A nanobody against a bacterial XRE-family regulator

The surface that this nanobody covers on its target, a putative bacterial transcriptional regulator of the XRE family, takes in the end of one helix and a stretch near the C terminus. Charged side chains, small nonpolar groups and exposed backbone lie close together there. All structures and effects on binding described here are computed predictions, and none has been measured in a laboratory.

The target sequence is: MMAYANKAFDAFTVKLGRKIQELREAKGYSQEKLAYLSDLDRVSIGYIEQGRRSPKLSTLFVLAKQLDVSVADFFTGL

The starting nanobody is: EVQLVESGGGVVQPGGSLRLSCVASRISISDNYMAWYRQTPGNQRDWLATIMDDGTKNYADSVKGRFTVSRDNAKNTVYLQMNSLRPEDTALYYCRDLLHDYWGQGTLVTVSS

Structure prediction before any mutation:
């Protein structure tokens, strides 16, 4: 049985955003602080964490650097 | 297989204290971000505290000053010391390896008079 791609993608994006949020909180950063460190606006961080925007791979690389994790760490458990 | 086993939950009066333990197997807690969460029925799990691989500790505002996360690397065990407990702290408490997304089964804490 094939999963419906839109439903699967939406669920994946929500989980990814939640993982980014959890890692940011673990570092003690606000959304504003992470946005500043990553040269992104805070609204973008909020949308990404809510799963309302899927981040580009380049965005994930910047976030991983600022959160002191690997890009792979964003996807563990997804 | 990786296992996280929480213990130390129980029934305690308001103002009381409990210390939760999380024993890990098949992973090294000192190489990971270890975190505590709690969950009430019908709600998502709420983050409480993290102890990072370098020993840095971070807390949610709701528990800052009352809860302390710590670890004993020799016993591969993470602790949550909970002081000044309130009825709203009643929940199922979970240990998590945040980087690899492993969860324990939870230990129940009930705060009631």
């Amino acid at each position: 049985m094939m999963a419906y791609a839109n439903k699967a993608f939406d669920a994946f994006t929500v989980k990814l955003g939640r993982k980014i949020q959890e890692l940011r909180e673990a570092k003690g950063y606000s959304q504003e602080k992470l946005a500043y460190l990553s040269d992104l606006d805070r609204v973008s961080i909020g949308y990404i964490e809510q799963g309302r925007r899927s981040p580009k791979l380049s965005t994930l690389f910047v976030l991983a650097k600022q959160l002191d994790v690997s890009v792979a760490d964003f996807f563990t458990g997804l | 297989e990786v296992q996280l086993v929480e213990s130390g939950g129980g029934v305690v009066q308001p103002g009381g204290s409990l210390r939760l333990s999380c024993v890990a197997s098949r992973i090294s807690i000192s190489d990971n971000y270890m975190a505590w969460y709690r969950q009430t029925p019908g709600n998502q799990r709420d983050w409480l505290a993290t102890i990072m691989d370098d020993g840095t500790k971070n807390y949610a505002d709701s528990v800052k000053g009352r809860f302390t996360v710590s670890r004993d690397n020799a016993k591969n065990t993470v602790y949550l010391q909970m002081n000044s407990l309130r009825p709203e702290d009643t929940a199922l408490y979970y240990c998590r390896d945040l980087l690899h997304d492993y969860w324990g089964q939870g230990t129940l804490v009930t705060v009631s008079s």

Residues are numbered sequentially along each chain, without an antibody numbering scheme. At the start, the binder's Tyr33 in CDR1 rests on target Val69, while framework Trp47 and CDR2 cover target residues Glu25 to Lys27. In CDR3, Arg96 forms a salt bridge with target Glu22, and Leu98 lies against target Glu22 and Leu23. Each round alters the best design so far, called the template, and is compared with it.

The first round changes tyrosine 33 to valine, and computed binding goes down. The tyrosine ring lies against target Val69, whereas the valine variant has no reliable docking position. In this template, a short side chain may leave too much of that contact unfilled.

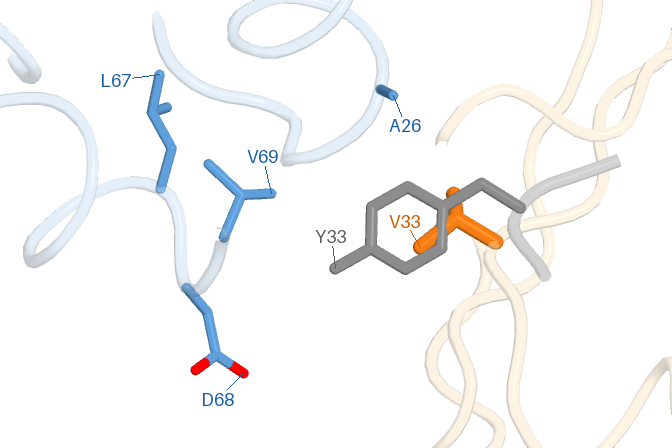
Tyrosine 33 to valine near target Leu67, Asp68 and Val69, with the old side chain gray, the new one orange and target residues blue. In every panel, a dashed line is a polar contact in that particular model; the text goes by what most predictions agree on, which may be fewer bonds.

Replacing asparagine 58 with tyrosine in CDR2 also weakens predicted binding. The small amide makes a hydrogen bond to the backbone of target Ala26, at the end of the helix. A bulky ring probably cannot fit in the same way, though the variant's placement is too uncertain to tell.

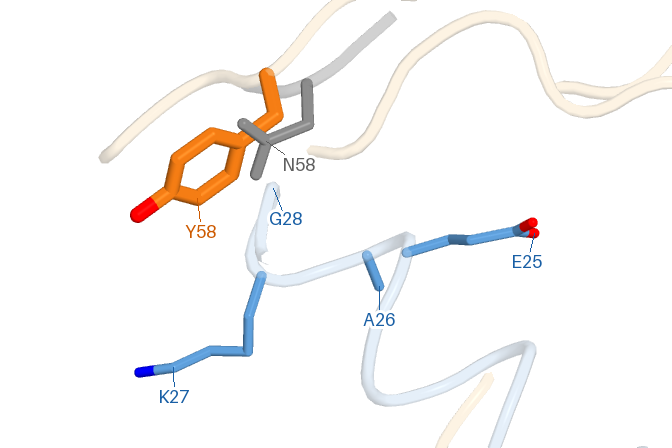
Asparagine 58 to tyrosine beside target Glu25, Ala26, Lys27 and Gly28.

With histidine 100 to glutamine in CDR3, predicted binding is essentially unchanged. Either side chain only grazes target Thr76. The binder's neighboring Leu99 loses its backbone hydrogen bond to that threonine, at no evident cost, and the template keeps histidine.

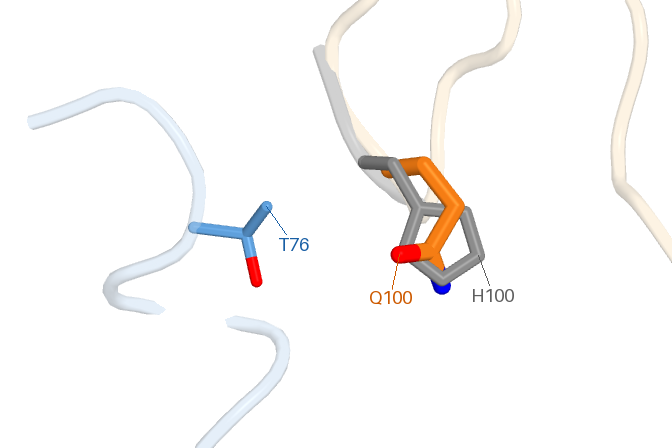
Histidine 100 to glutamine near target Thr76.

Aspartate 101 to lysine, one position further along, is predicted to be harmful. The aspartate lies against target Gly77, and with lysine the complex cannot be modelled with confidence. Reversing the charge near target Lys19 could introduce repulsion, but this is an inference.

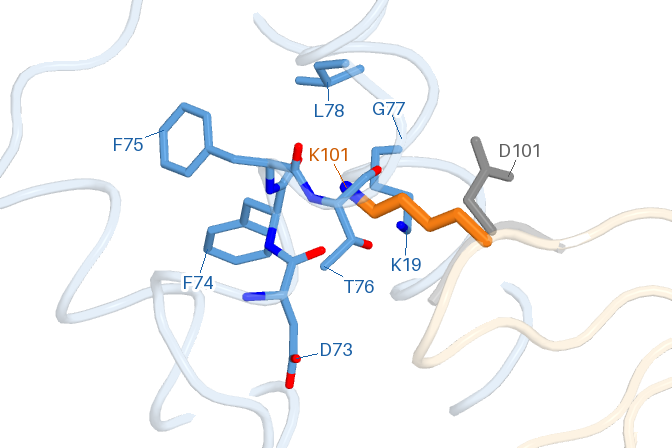
Aspartate 101 to lysine, with the variant laid onto the earlier design's pose near target Lys19, Thr76 and Gly77.

The next round combines aspartate 53 to lysine and threonine 56 to serine in CDR2 with leucine 99 to proline in CDR3, and predicted binding is stronger. Position 53, previously without a lasting contact, now lies against target Asp68 and hydrogen-bonds to its backbone. Lysine plausibly suits this acidic neighborhood better than aspartate. Position 56 stays out of steady contact.

Pro99 rests on target Val69 and Asp73, and the backbone hydrogen bond at this position switches from target Thr76 to Lys19. The binder's Leu98 gives up its own bond to Lys19, and Asp101 loosens from target Gly77. No replacement can be credited alone, and all three enter the template.

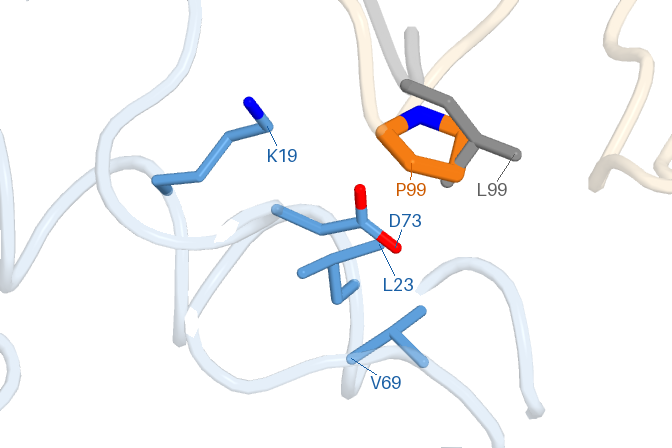
Leucine 99 to proline among target Lys19, Leu23, Val69 and Asp73.

Serine 28 to threonine in CDR1 is predicted to be harmless, but brings no clear gain. Neither residue makes steady contact with the target. In CDR3, Pro99 gains packing against target Lys19 and Leu23 while Leu98 loses it against Glu22 and Leu23. The template retains serine.

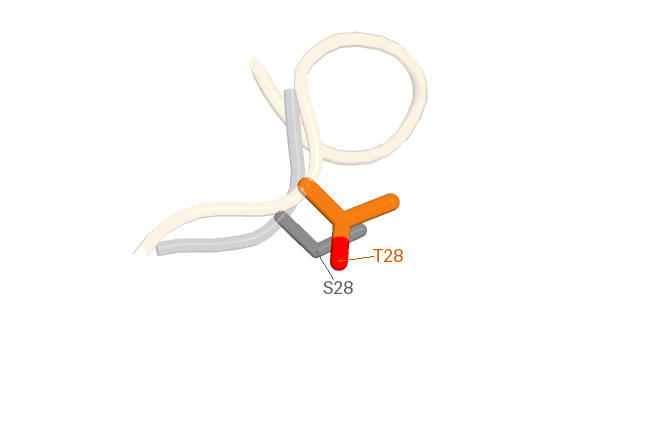
Serine 28 to threonine, with no target residue close enough to be drawn.

When tyrosine 33 to tryptophan, proline 99 to alanine and aspartate 101 to asparagine are made together, predicted binding is reduced. In this template Tyr33 touches target Leu23 and hydrogen-bonds to the backbone of Leu67. Tryptophan spreads over target Leu23, Ala26, Lys27, Leu67 and Val69, but lacks that bond. Ala99 keeps the backbone bond to target Lys19 yet no longer reaches Val69, and Asn101 only brushes Gly77. The binder's Lys53 also loses its bond to target Asp68. The wider contact apparently fails to offset these losses, although the three effects cannot be separated.

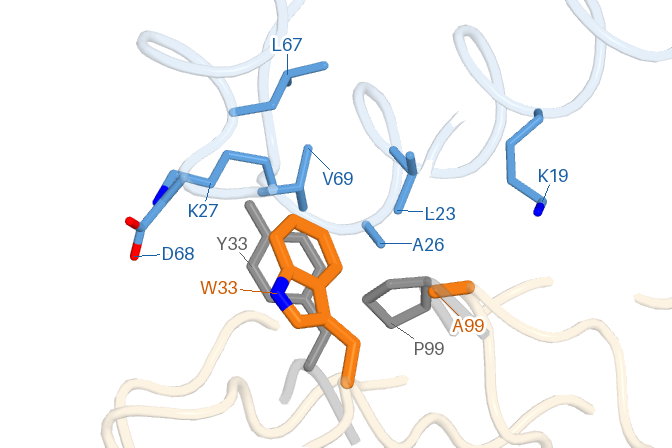
Tyrosine 33 to tryptophan and proline 99 to alanine, with target Lys19, Leu23, Lys27, Leu67 and Val69.

Histidine 100 to arginine is expected to enhance affinity. Both residues make only glancing contact with target Asp73 and Thr76, so the contacts do not explain the gain. A positive charge near Asp73 may help at a distance, which would fit the lack of benefit from neutral glutamine. Arg100 joins the template.

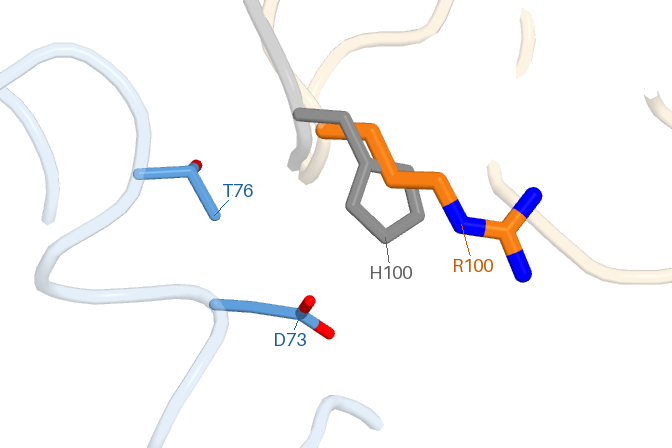
Histidine 100 to arginine near target Asp73 and Thr76.

Computed binding goes down when tyrosine 33 to alanine is paired with aspartate 101 to asparagine. Alanine gives up the tyrosine's contact with target Leu23 and its bond to the Leu67 backbone, while position 101 remains peripheral. Elsewhere, the binder's Lys53 loses its bond to target Asp68, and Leu98 leaves target Glu22. A gap at position 33 is a plausible cause, but the lost charge at 101 could contribute.

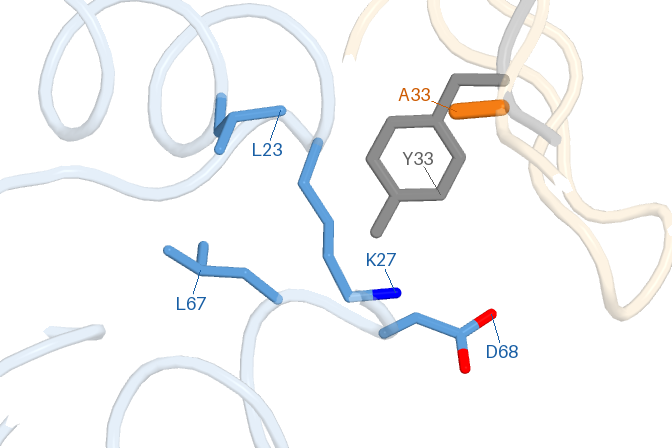
Tyrosine 33 to alanine facing target Leu23, Lys27, Leu67 and Asp68.

Aspartate 54 to serine in CDR2, together with proline 99 to leucine, makes predicted binding far stronger. The aspartate has no steady contact, whereas Ser54 hydrogen-bonds to target Asp68, a partner that another carboxylate would tend to repel. The restored Leu99 keeps the backbone bond to target Lys19 and lies against Leu23, Asp73 and Thr76.

The binder also shifts on the target. Its Tyr33 leaves target Leu23 and Leu67 to rest on Val69 and Asp73, with a hydrogen bond to the latter, and its Lys53 releases the backbone of target Asp68. The gain belongs to the pair of replacements, and both are carried forward.

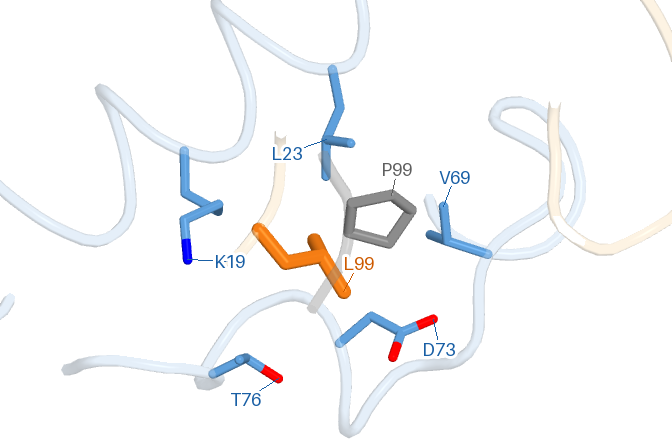
Proline 99 to leucine among target Lys19, Leu23, Val69, Asp73 and Thr76.

Methionine 52 to arginine in CDR2 is expected to reduce affinity sharply. Methionine lies against target Lys27 and Asp68. Arginine keeps these contacts and forms a salt bridge with Asp68, and the binder's Tyr33 gains a bond to that residue's backbone. However, arginine also brings a positive charge close to Lys27. The repulsion, along with the cost of stripping water from a charged group, probably outweighs the new bonds.

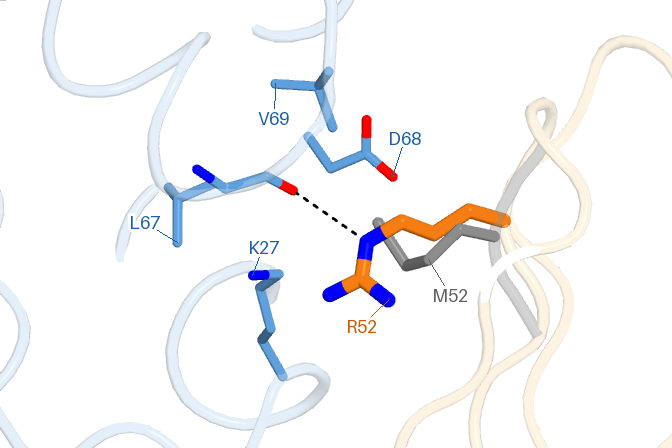
Methionine 52 to arginine near target Lys27, Leu67, Asp68 and Val69.

Leucine 98 to isoleucine leaves computed binding about the same. Leucine rests on target Ala26, while its isomer only skims Glu22, Leu23 and Ala26. Meanwhile the binder's Ser56 gains a hydrogen bond to target Asp68. Position 98 seems tolerant of this change in shape, and leucine stays.

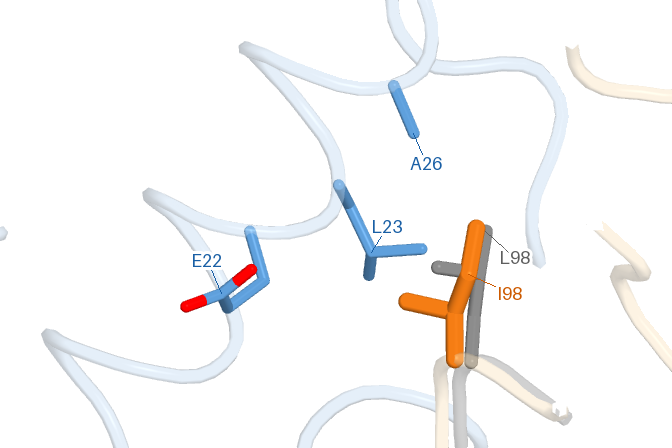
Leucine 98 to isoleucine beside target Glu22, Leu23 and Ala26.

Predicted binding is much weaker after asparagine 58 to arginine. The asparagine now lies against target Lys27, and the arginine variant finds no dependable placement. Charge repulsion may contribute, but neutral tyrosine was also unfavorable here, so limited room is the simpler inference.

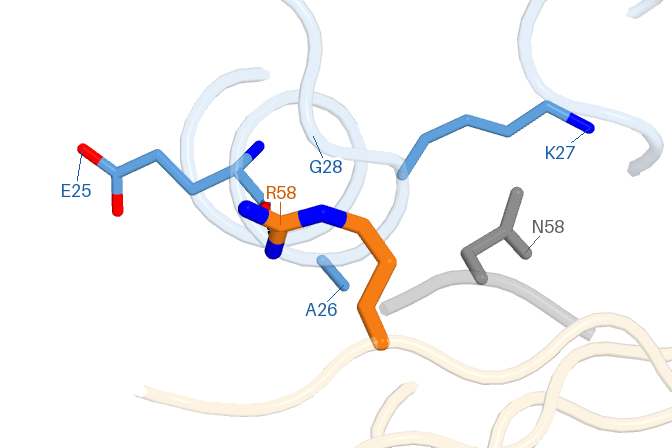
Asparagine 58 to arginine beside target Glu25, Ala26, Lys27 and Gly28.

Threonine 50 to aspartate in CDR2 is predicted to be very harmful. The threonine hydrogen-bonds to the backbone of target Ala26, and no trustworthy complex emerges with aspartate. Helix ends of this kind expose carbonyl oxygens that need a donor. A hydroxyl can supply one, whereas a carboxylate cannot and is likely to be repelled.

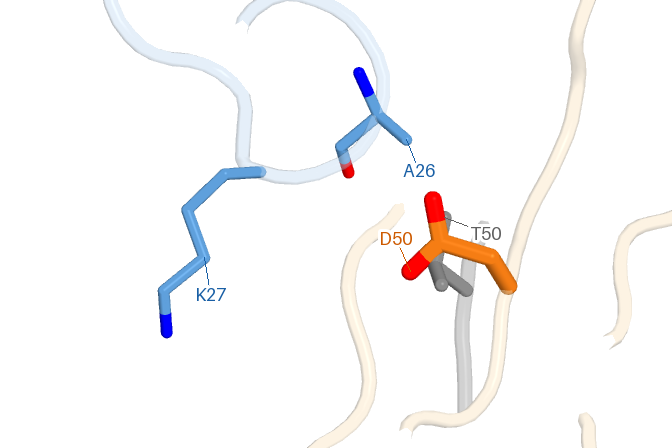
Threonine 50 to aspartate next to target Ala26 and Lys27.

With leucine 99 to histidine, computed binding falls steeply. Histidine lies against target Val69 and Asp73, loses the leucine's contact with Leu23, and makes its backbone bond to Thr76 instead of Lys19. The binder shifts, so that Tyr33 trades target Asp73 for the Leu67 backbone, Lys53 returns to the backbone of target Asp68, and Trp47 leaves target Lys27. A flat, polar ring appears to be a poor substitute for leucine at this site.

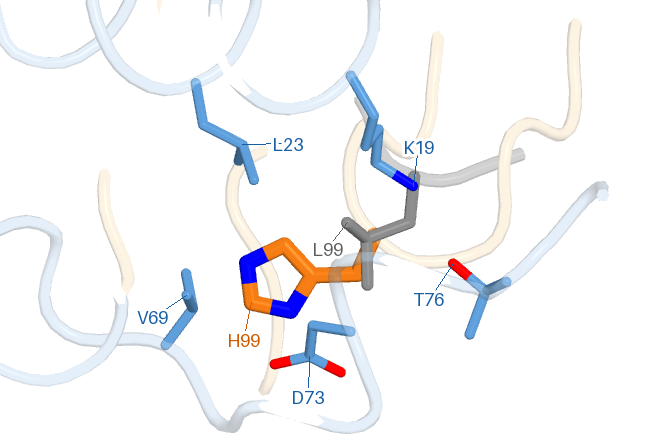
Leucine 99 to histidine among target Lys19, Leu23, Val69, Asp73 and Thr76.

Leucine 99 to isoleucine also greatly reduces predicted binding. Isoleucine keeps the backbone bond to target Lys19 and the contact with Asp73, but loses Leu23 and Thr76. The binder's Tyr33 again moves from target Asp73 toward Leu23 and Leu67, Leu98 picks up target Leu23, and Trp47 leaves target Lys27. Since the two isomers are similarly nonpolar, the position of the branch seems to matter.

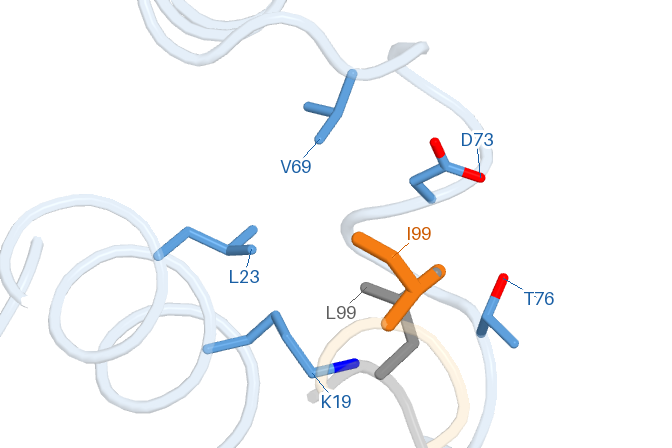
Leucine 99 to isoleucine among target Lys19, Leu23, Val69, Asp73 and Thr76.

Tyrosine 33 to valine is tried on the present template, and predicted binding is improved. The tyrosine's contacts with target Val69 and Asp73, including its hydrogen bond, give way to nonpolar packing of valine on Leu23. The binder's Leu98 moves from target Ala26 to Glu22, and Trp47 loses contact with target Lys27. This same replacement was unfavorable in the first round. The remodelled CDR2 and Arg100 may now hold the binder well enough for a compact side chain to settle against Leu23. Valine is kept.

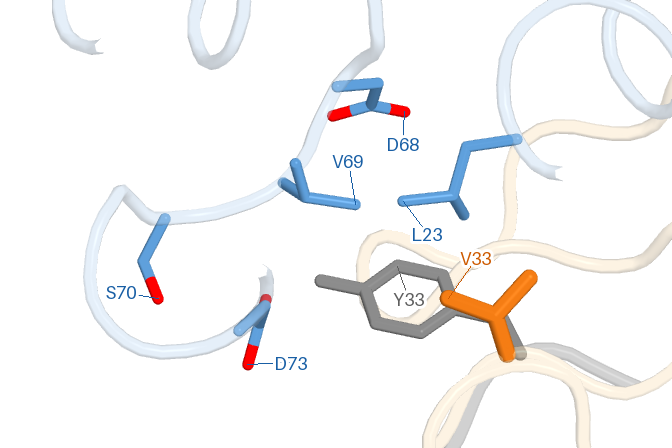
Tyrosine 33 to valine near target Leu23, Asp68, Val69 and Asp73.

This is the best design overall, with a confidently modelled interface and far stronger predicted binding than the starting nanobody. It differs from the start by Val33, Lys53, Ser54, Ser56 and Arg100.

The final sequence is: EVQLVESGGGVVQPGGSLRLSCVASRISISDNVMAWYRQTPGNQRDWLATIMKSGSKNYADSVKGRFTVSRDNAKNTVYLQMNSLRPEDTALYYCRDLLRDYWGQGTLVTVSS

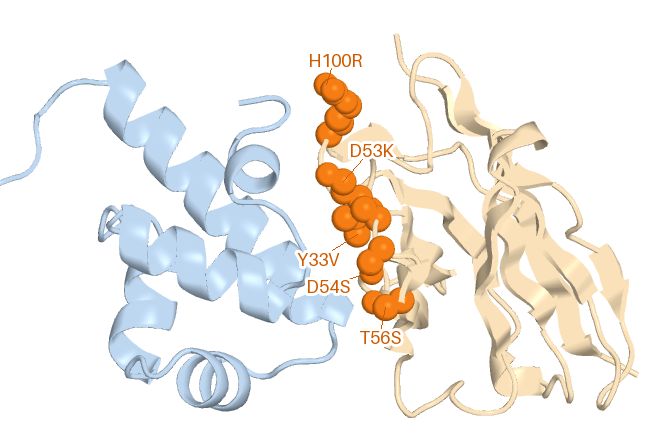
The whole final complex, with the target pale blue, the binder pale orange and the side chains that differ from the start as orange spheres.

The predictions favor a binder with a nonpolar center on target Leu23. Leucine at binder position 99 spans target Leu23, Asp73 and Thr76 while its backbone bonds to Lys19. Valine at 33 joins it, but is favored only once the surrounding loops have changed. At the helix end, the preference is for compact, uncharged residues, with Thr50 bonding to the backbone of target Ala26 and Asn58 against Lys27. Neutral Met52 lies across target Lys27 and Asp68, and Trp47 covers target Ala26 and Gly28.

Around this center, the favored design meets the target's acidic groups with hydrogen-bond donors and positive charges. Ser54 and Ser56 bond to target Asp68, Lys53 pairs with target Asp73, Arg96 pairs with target Glu22, and Arg100 rests on target Thr76. Position 98 accepts leucine or isoleucine. The predictions argue against arginine at 52, bulky residues at 58, aspartate at 50, lysine at 101, and histidine or isoleucine at 99.